Q: What chemical problem does this site pose for an antibody? The target is a tyrosine decarboxylase from flowering plants, an enzyme that turns tyrosine into tyramine.

Target sequence: MWLVLRCYGIQGLRDHIRSHVRMAEAFEKMVKADERFKVVTDRKFALVCFRLRSQDKFGGADKQAANRLNRRLLEEVNAATSGPYMSSATVGGMFILRCAIGSTLTEEHHVSDAWKVVQDQATIILRNN

Starting antibody, heavy-chain then light-chain variable domain: VH: EVQLQESGPSLVKPSQTLSLTCSVTGDSIRYRTWSWIRKFPGNKLEYMGYIDYDEDKYYHPSLKSRISITRDTSKNQYYLQLNSVTTEDTATYYCARFTLTYWGQGTSVTVSS VL: DIVLTQSPATLSVTPGDSVSLSCRASQSVMPLLHWYQQKSHESPRLLIKYISRRESGIPSRFSGSGSGTDFTLSINSVETEDFGMYFCQQSWDEPYTFGGGTKLEIK

Backbone model:
Amino acid sequence: MWLVLRCYGIQGLRDHIRSHVRMAEAFEKMVKADERFKVVTDRKFALVCFRLRSQDKFGGADKQAANRLNRRLLEEVNAATSGPYMSSATVGGMFILRCAIGSTLTEEHHVSDAWKVVQDQATIILRNN
Amino acid sequence: EVQLQESGPSLVKPSQTLSLTCSVTGDSIRYRTWSWIRKFPGNKLEYMGYIDYDEDKYYHPSLKSRISITRDTSKNQYYLQLNSVTTEDTATYYCARFTLTYWGQGTSVTVSS
Amino acid sequence: DIVLTQSPATLSVTPGDSVSLSCRASQSVMPLLHWYQQKSHESPRLLIKYISRRESGIPSRFSGSGSGTDFTLSINSVETEDFGMYFCQQSWDEPYTFGGGTKLEIK
Repeated sequence: MWLVLRCYGIQGLRDHIRSHVRMAEAFEKMVKADERFKVVTDRKFALVCFRLRSQDKFGGADKQAANRLNRRLLEEVNAATSGPYMSSATVGGMFILRCAIGSTLTEEHHVSDAWKVVQDQATIILRNN
Repeated sequence: EVQLQESGPSLVKPSQTLSLTCSVTGDSIRYRTWSWIRKFPGNKLEYMGYIDYDEDKYYHPSLKSRISITRDTSKNQYYLQLNSVTTEDTATYYCARFTLTYWGQGTSVTVSS
Repeated sequence: DIVLTQSPATLSVTPGDSVSLSCRASQSVMPLLHWYQQKSHESPRLLIKYISRRESGIPSRFSGSGSGTDFTLSINSVETEDFGMYFCQQSWDEPYTFGGGTKLEIK
């Protein structure tokens, strides 16, 4: 962080952060547009938290089954050559995916491509389930 | 495959309420977000609003005081209600899945005395 | 509201011509800019989402590009089935808005 301030100055750092926040906003909007996914918490700065919805659409979700699907999705996306690198957390017993823009995605055109990788892996996982 | 079909009156008098139904086949409406769009004479499209799977709603600000979007999952239908219509509400009304990948055929509604 | 301005309003071409349709946004909407086709007496059909991603089943002669506020739909070698209205649409901010359309017609 302090090295970035030395190279950019305060305004340069603010512009850099605003660019990443805008890319995170775009990513979040793409996640919301895919009905298979749920944004878990409000986006904070450049971090988007989301998950695949439970496959049991008609009743009490099997949390362990939903968690296994989301863990598998994380692993497949992180193994993909062009996908975003993501991390995980557990919130209320639910395994969630976290995408931090700026450490993973650095250009606006990459946001759409990165999201497509996540979507394609989800399609494969849900087809095989 | 997913199919949407609008139904309702083709003629409504000014100051009355326009009520339209979208019937969906090939998918359950419970787990999706569903939209209403209209096209005015002159090819101007307006995104009117949506209802999501949690029954949260978005309405276009210019319509917010008189629009209502609701659903009935047991009938696999969702609805548009537009109160206090004027001749400016004359349009073709479309129901559509939120992603705008599936659209109904459209229903022409004229508001006229 | 984000205004999308499409030009030209009408484009008259012969089948086999290649064309470009312009959409300009009043602010950046990248990458949440989409293109639709509407033929006479039909519903709109999604062609391209996120500037350049073709929908399944859309012929490769359709392509999208753009950056910032300027976006282009290109049709390489127009076919007779391509005549109709074309709309751009943004989903960056509510209210979501459409452009005024470009009519592609036979010369």

A: The site is crowded with charge. Two helical stretches carry Arg22, Lys29, Lys32, Lys116 and the acids Glu25 and Glu108, while a neighboring loop and strand add Glu35, Arg36, Lys38 and Arg53. Small greasy spots, Ala26, Met30 and Ala33, lie between them. A binder has to pair with the charges and still cover the grease. At the start, the light chain lies mostly over the helices and the heavy chain mostly over the loop and strand. Both structures and outcomes here are computed, with nothing measured at the bench. Residues are numbered straight along each chain.

Q: Trial 1 is light-chain Tyr50→Val, in the second light-chain loop, where Tyr50 rests against target Met30. I need a binder at least as good as the incumbent. Does this variant clear that bar?

A: No, it is predicted to fall short, so the starting design remains the incumbent. The model gives no trustworthy placement for the variant, so new contacts can't be read. A likely reason is that valine offers Met30 much less surface than tyrosine's ring.

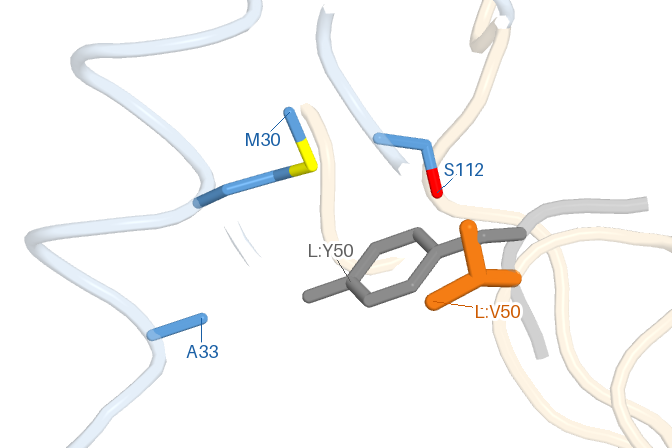
Light-chain Tyr50→Val, with the old side chain in gray, the new one in orange and target residues Met30, Ala33 and Ser112 in blue. In every panel, a dashed line is a polar contact in that particular model; the description keeps to bonds found in a majority of the models.

Q: Trial 2 is heavy-chain Tyr31→Gln, in the first heavy-chain loop. Tyr31 only grazes target Glu35. Tell me if the substitution compromises binding.

A: It doesn't; predicted binding is stronger, and Gln31 is carried forward. Its side chain hydrogen-bonds to the backbone of target Ser54 and Asp56 and lies against Gln55 and Asp56. Nearby, heavy-chain Arg30 gains a salt bridge with Asp56. The inference is that a polar side chain suits this polar stretch better than an aromatic ring with little to touch.

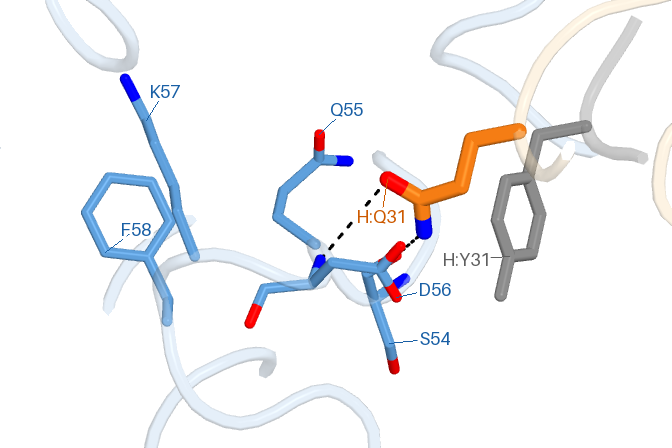
Heavy-chain Tyr31→Gln beside target residues Ser54, Gln55, Asp56, Lys57 and Phe58.

Q: Trial 3 pairs heavy-chain Gln31→Arg with heavy-chain Thr99→Tyr. Gln31 makes the contacts just described; Thr99, in the third loop, has only marginal contact with target Ala33 and Glu35. Better binder, worse binder, or equivalent?

A: A much worse binder, by prediction, so the incumbent keeps Gln31 and Thr99. No reliable pose emerges to show what either new side chain does. Arginine adds positive charge near target Arg53, and tyrosine adds bulk; either could hurt, but the pair can't be separated.

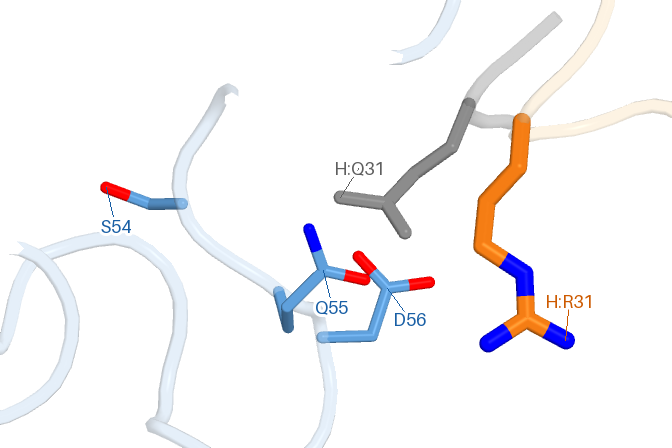
Heavy-chain Gln31→Arg, with target residues Ser54, Gln55 and Asp56.

Q: Trial 4 combines light-chain Met30→Arg and light-chain Trp92→Ser. Met30, in the first light-chain loop, makes a backbone hydrogen bond to target Arg22. Trp92, in the third, covers Arg22, Glu25, Ala26 and Lys29, and its backbone hydrogen-bonds to Lys29. Is binding diminished?

A: Yes, the prediction is a large loss, and neither substitution is kept. The modelled complex is too uncertain to give new contacts. Serine can't replace tryptophan's broad surface, and arginine brings positive charge close to Arg22. Both are plausible causes, and this trial doesn't divide the blame.

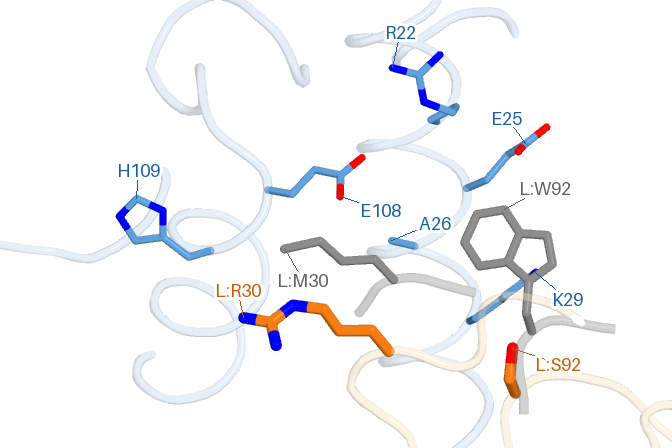
Light-chain Trp92→Ser and Met30→Arg, with target residues Arg22, Glu25, Ala26, Lys29, Glu108 and His109.

Q: Trial 5 is light-chain Trp92→Ile alone, against the same four-residue patch. Choose one label: beneficial, detrimental, or neutral.

A: Detrimental, and strongly so in the prediction; Trp92 stays. Again there is no dependable pose to inspect. Isoleucine is greasy too, so greasiness alone appears not to be enough. The likely lack is the wide aromatic surface that spans several target residues.

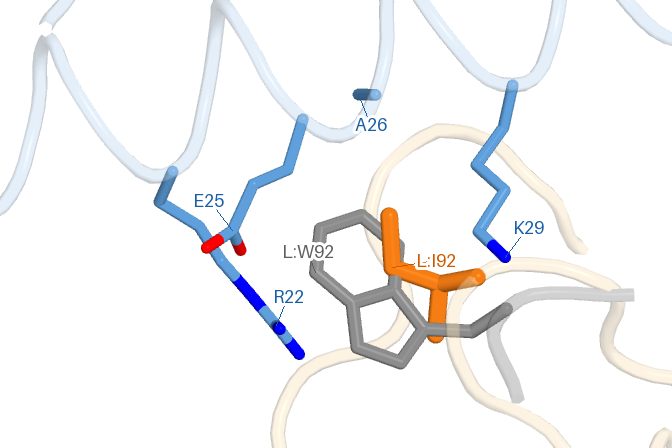
Light-chain Trp92→Ile, with target residues Arg22, Glu25, Ala26 and Lys29.

Q: Trial 6 is light-chain Pro95→Ala, in the same loop but with no steady contact to the target. Does it clear the bar of matching the incumbent?

A: Yes, it is predicted to match it, though a tie doesn't displace the incumbent, and Pro95 stays. Ala95 makes no steady contact either. Light-chain Asp93 loses its salt bridge with target Lys29, yet the prediction hardly moves, which suggests that this exposed charge pair contributes little.

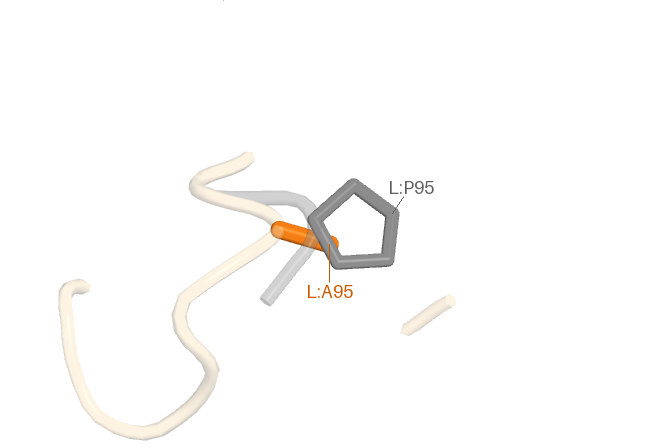
Light-chain Pro95→Ala, with no target residue close enough to be drawn.

Q: Trial 7 makes three substitutions: heavy-chain Arg97→Gly, light-chain Leu32→Pro and light-chain Tyr50→Val. Arg97 forms a salt bridge with target Glu35, Leu32 packs against Lys29 and Met30, and Tyr50 covers Met30. Do they compromise binding?

A: Yes, binding is predicted to be badly compromised, and all three are dropped. No credible pose remains. Tyr50→Val already looked worse alone, so it probably contributes. The shares of the lost Arg97 charge and of Leu32→Pro stay unknown.

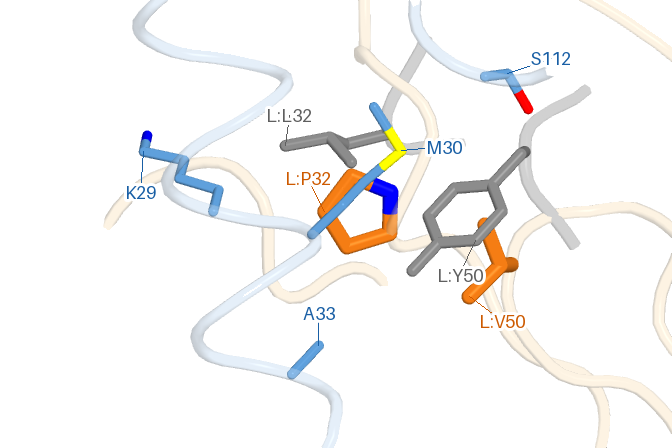
Light-chain Leu32→Pro and Tyr50→Val, with target residues Lys29, Met30, Ala33 and Ser112.

Q: Trial 8 is heavy-chain Asp54→Phe. Asp54, in the second heavy-chain loop, forms salt bridges with target Lys38 and Arg53. How does the variant rate: better, worse, or equivalent?

A: Much worse, by prediction, so Asp54 remains. The variant's placement is too unsure to describe. The simplest inference is electrostatic: phenylalanine has no negative charge to offer two positive target residues.

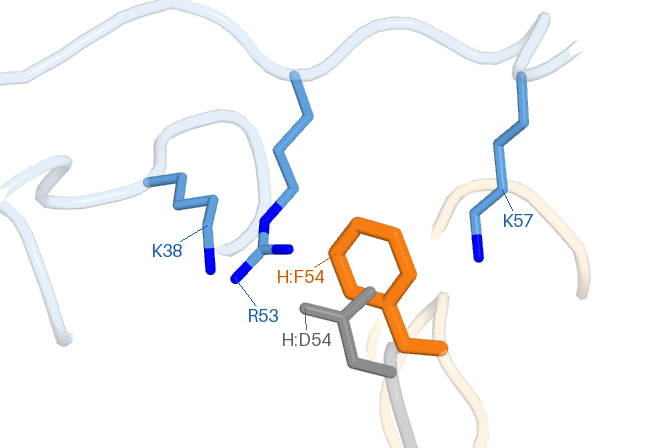
Heavy-chain Asp54→Phe, with target residues Lys38, Arg53 and Lys57.

Q: Trial 9 joins heavy-chain Thr33→Ser and heavy-chain Phe98→Tyr. The backbone of Thr33 hydrogen-bonds to target Glu35, and Phe98 packs on Ala33. Is binding diminished in this variant?

A: No; it is predicted to be enhanced, and Ser33 and Tyr98 both join the incumbent. The contacts look the same as before: Ser33 keeps the backbone bond to Glu35, and Tyr98 still covers Ala33. They don't explain the gain, nor does the trial show which substitution supplies it.

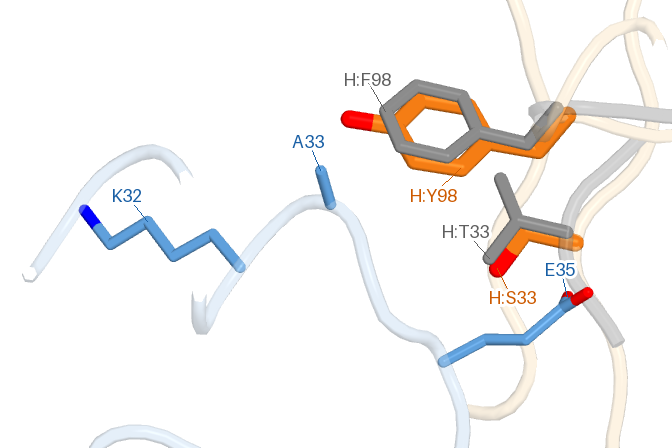
Heavy-chain Phe98→Tyr and Thr33→Ser, with target residues Lys32, Ala33 and Glu35.

Q: Trial 10 pairs heavy-chain Asp54→Glu with light-chain Arg53→Trp. Asp54 now holds a salt bridge with target Lys38. Light-chain Arg53, in the second loop, lies on Lys116 and hydrogen-bonds to Gln119. Beneficial, detrimental, or neutral?

A: Beneficial, according to the prediction, and both are carried forward. Glu54 keeps the salt bridge with Lys38. Trp53 covers Ser112 and Lys116, and light-chain Met30 now reaches Glu108, while the Gln31 side chain loses its bonds to the backbone of Ser54 and Asp56. Removing light-chain Arg53 may help by taking a positive charge away from Lys116, but the two substitutions aren't tested apart.

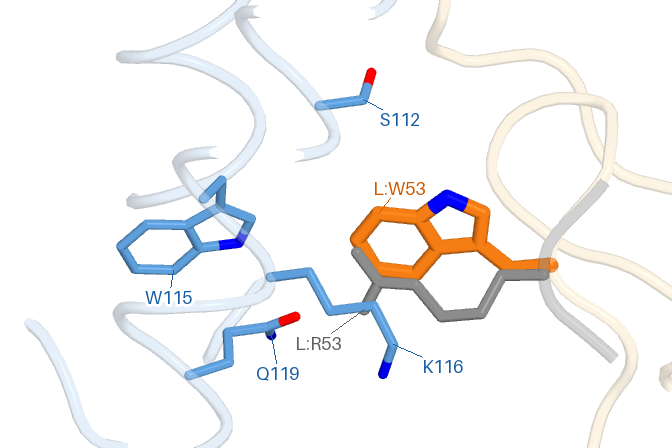
Light-chain Arg53→Trp, with target residues Ser112, Trp115, Lys116 and Gln119.

Q: Trial 11 combines heavy-chain Tyr53→Asn and light-chain Tyr50→His. Heavy-chain Tyr53 packs on target Arg53, and light-chain Tyr50 on Met30. Is this variant at least as good as the incumbent?

A: No, it falls far short in the prediction, and both tyrosines stay. Asn53 touches and hydrogen-bonds to target Arg53 and also bonds to the backbone of Ser54, but His50 has no steady contact. The whole pose shifts: heavy-chain Asp52 gains a salt bridge with Lys38, while heavy-chain Arg32 leaves Glu35. Losing the cover over Met30 may matter, though the trial can't isolate it.

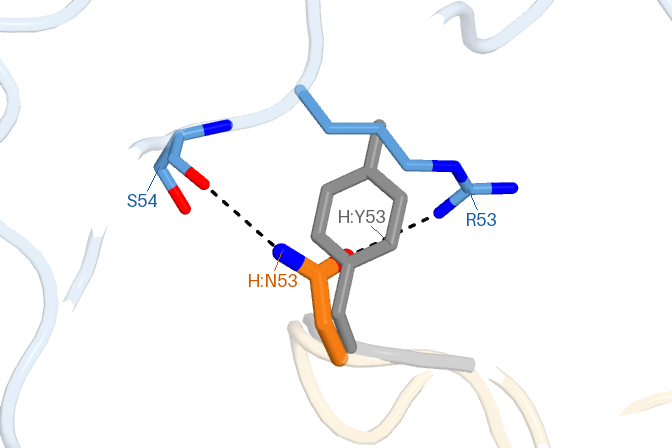
Heavy-chain Tyr53→Asn, with the old binder laid onto the new pose, beside target residues Arg53 and Ser54.

Q: Trial 12 is heavy-chain Arg32→Ser with heavy-chain Ser33→Gly. Arg32 packs on target Glu35 but sits near the like charge of Arg53; the backbone of Ser33 hydrogen-bonds to Glu35. Is binding compromised?

A: No, predicted binding is intact, about level with the incumbent, which stays unchanged. Ser32 has only faint contact with Glu35 and Arg53, and Gly33 keeps the backbone bond. Some contacts elsewhere disappear, including the salt bridge from heavy-chain Arg30 to Asp56. Perhaps losing Arg32's hold on Glu35 is offset by relief from its repulsion with Arg53.

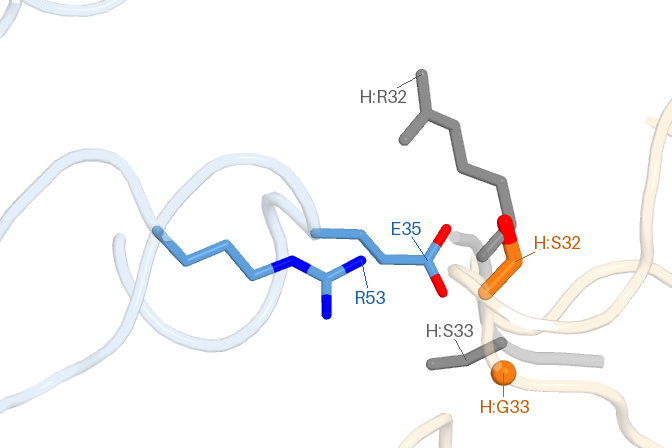
Heavy-chain Arg32→Ser and Ser33→Gly, with target residues Glu35 and Arg53.

Q: Trial 13 joins heavy-chain Gln31→Ser and light-chain Trp92→Tyr. Gln31 bonds to target Arg53 through its backbone and to Asp56 through its side chain; Trp92 still spans Arg22, Glu25, Ala26 and Lys29. Better, worse, or equivalent?

A: Far worse, the prediction says, so Gln31 and Trp92 remain. Ser31 keeps only the backbone bond. Tyr92 hydrogen-bonds to Glu25 and keeps the backbone bond to Lys29, but the broad packing is gone. Tyrosine's smaller ring is a likely factor, with some doubt because Gln31 changed too.

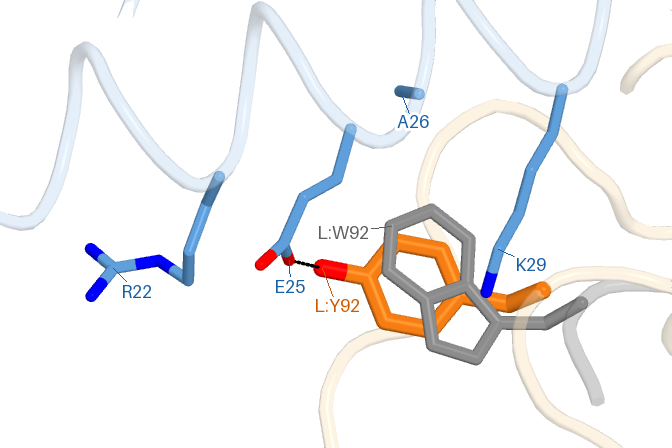
Light-chain Trp92→Tyr, with target residues Arg22, Glu25, Ala26 and Lys29.

Q: Trial 14 makes three substitutions: heavy-chain Thr99→Ser, light-chain Pro31→Ile and light-chain Arg54→Leu. Thr99 has marginal contact with target Ala33 and Glu35, Pro31 packs on Ala26 and Met30, and light-chain Arg54 has no steady contact. Is binding diminished?

A: No; it is predicted to be undiminished, but no better, so none is carried forward. Ile31 packs on Met30 and Ser112, and light-chain Met30 moves onto Arg22 and Met23. Against that, polar links to Arg22 and Lys29 vanish. Gains and losses may simply cancel.

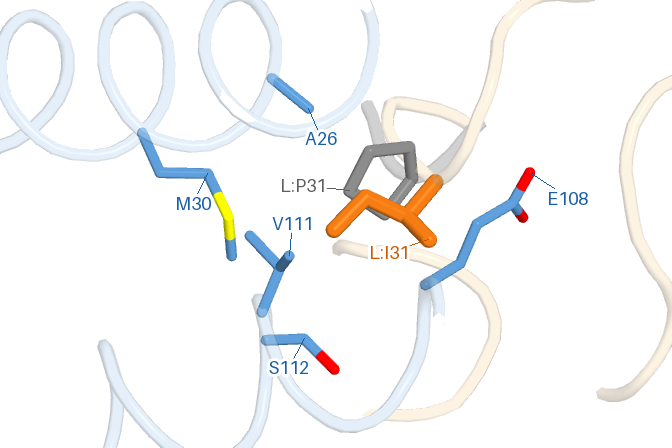
Light-chain Pro31→Ile, with target residues Ala26, Met30, Glu108, Val111 and Ser112.

Q: Trial 15 again has heavy-chain Thr99→Ser and light-chain Pro31→Ile, now with heavy-chain Thr101→Asp and with light-chain Arg54 left alone. Thr99 and Pro31 start from the same contacts, and Thr101 has none that is steady. Which label fits: beneficial, detrimental, or neutral?

A: Beneficial, as predicted, and all three enter the incumbent. Ile31 packs on Met30, Glu108 and Ser112; the Ser33 side chain bonds to Glu35, and heavy-chain Tyr53 also reaches Glu35. The Asp93 salt bridge with Lys29 is lost again. Asp101 touches nothing steadily, so the contacts don't show whether adding it, or keeping light-chain Arg54, separates this result from trial 14.

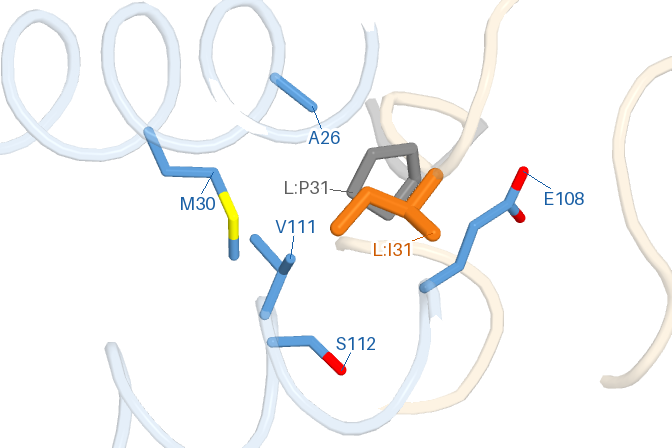
Light-chain Pro31→Ile in the trial 15 combination, with target residues Ala26, Met30, Glu108, Val111 and Ser112.

Q: Trial 16 pairs heavy-chain Asp52→Ser with light-chain Ile51→Ala, both in second loops and neither in steady contact with the target. Does the variant clear the incumbent's bar?

A: Yes, it is predicted to match it, without surpassing it, so Asp52 and Ile51 stay. The new residues make no steady contact either. A few contacts appear elsewhere, such as light-chain Trp53 hydrogen-bonding to Ser112, but they bring no clear predicted gain.

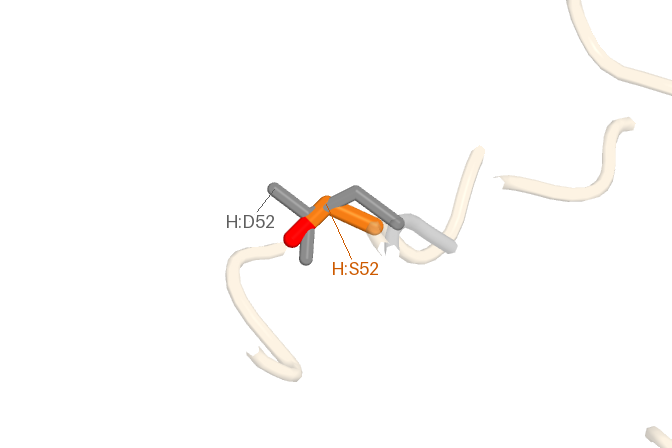
Heavy-chain Asp52→Ser, with no target residue close enough to be drawn.

Q: Which design stands at the end?

A: The one from trial 15, predicted to be far better than the starting antibody. It carries heavy-chain Gln31, Ser33, Glu54, Tyr98, Ser99 and Asp101, and light-chain Ile31 and Trp53.

Final antibody, heavy-chain then light-chain variable domain: VH: EVQLQESGPSLVKPSQTLSLTCSVTGDSIRQRSWSWIRKFPGNKLEYMGYIDYEEDKYYHPSLKSRISITRDTSKNQYYLQLNSVTTEDTATYYCARYSLDYWGQGTSVTVSS VL: DIVLTQSPATLSVTPGDSVSLSCRASQSVMILLHWYQQKSHESPRLLIKYISWRESGIPSRFSGSGSGTDFTLSINSVETEDFGMYFCQQSWDEPYTFGGGTKLEIK

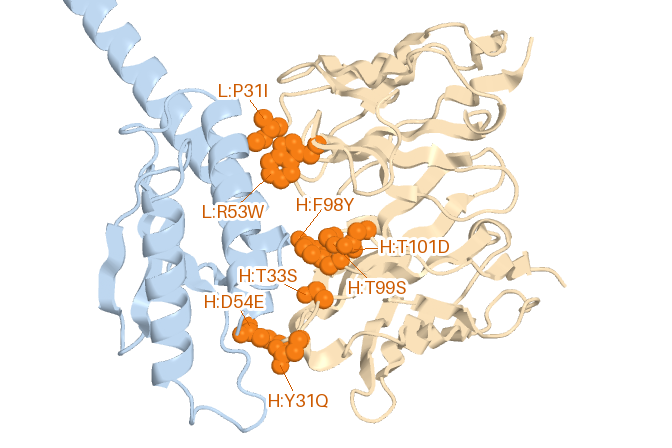
The whole final complex, with the target in pale blue, the binder in pale orange and the side chains that differ from the start as orange spheres.

Q: So what does this target want from a binder?

A: The predictions favor broad aromatic cover over the helices. Light-chain Trp92 is the clearest case: isoleucine fails alone, and serine and tyrosine fail in combinations. Light-chain Tyr50 should stay a tyrosine over Met30, since valine is worse alone and histidine appears only in a failed pair. Tryptophan at light-chain 53 and isoleucine at light-chain 31 look favorable beside Ser112, though each arrived with other changes.

On the heavy chain, position 54 needs a negative charge facing Lys38: phenylalanine fails alone, while glutamate keeps the salt bridge within an improved pair. Position 31 favors glutamine over tyrosine; arginine and serine there appear only in failed pairs. Serine at 33 and tyrosine at 98 came in together, so their credit is shared.

What to avoid is shrinking the aromatic residues over the helices or removing the acid that faces Lys38. The salt bridge from light-chain Asp93 to Lys29 looks expendable, since designs without it hold level or improve. Positions without steady contact, such as light-chain Pro95, offer little predicted gain.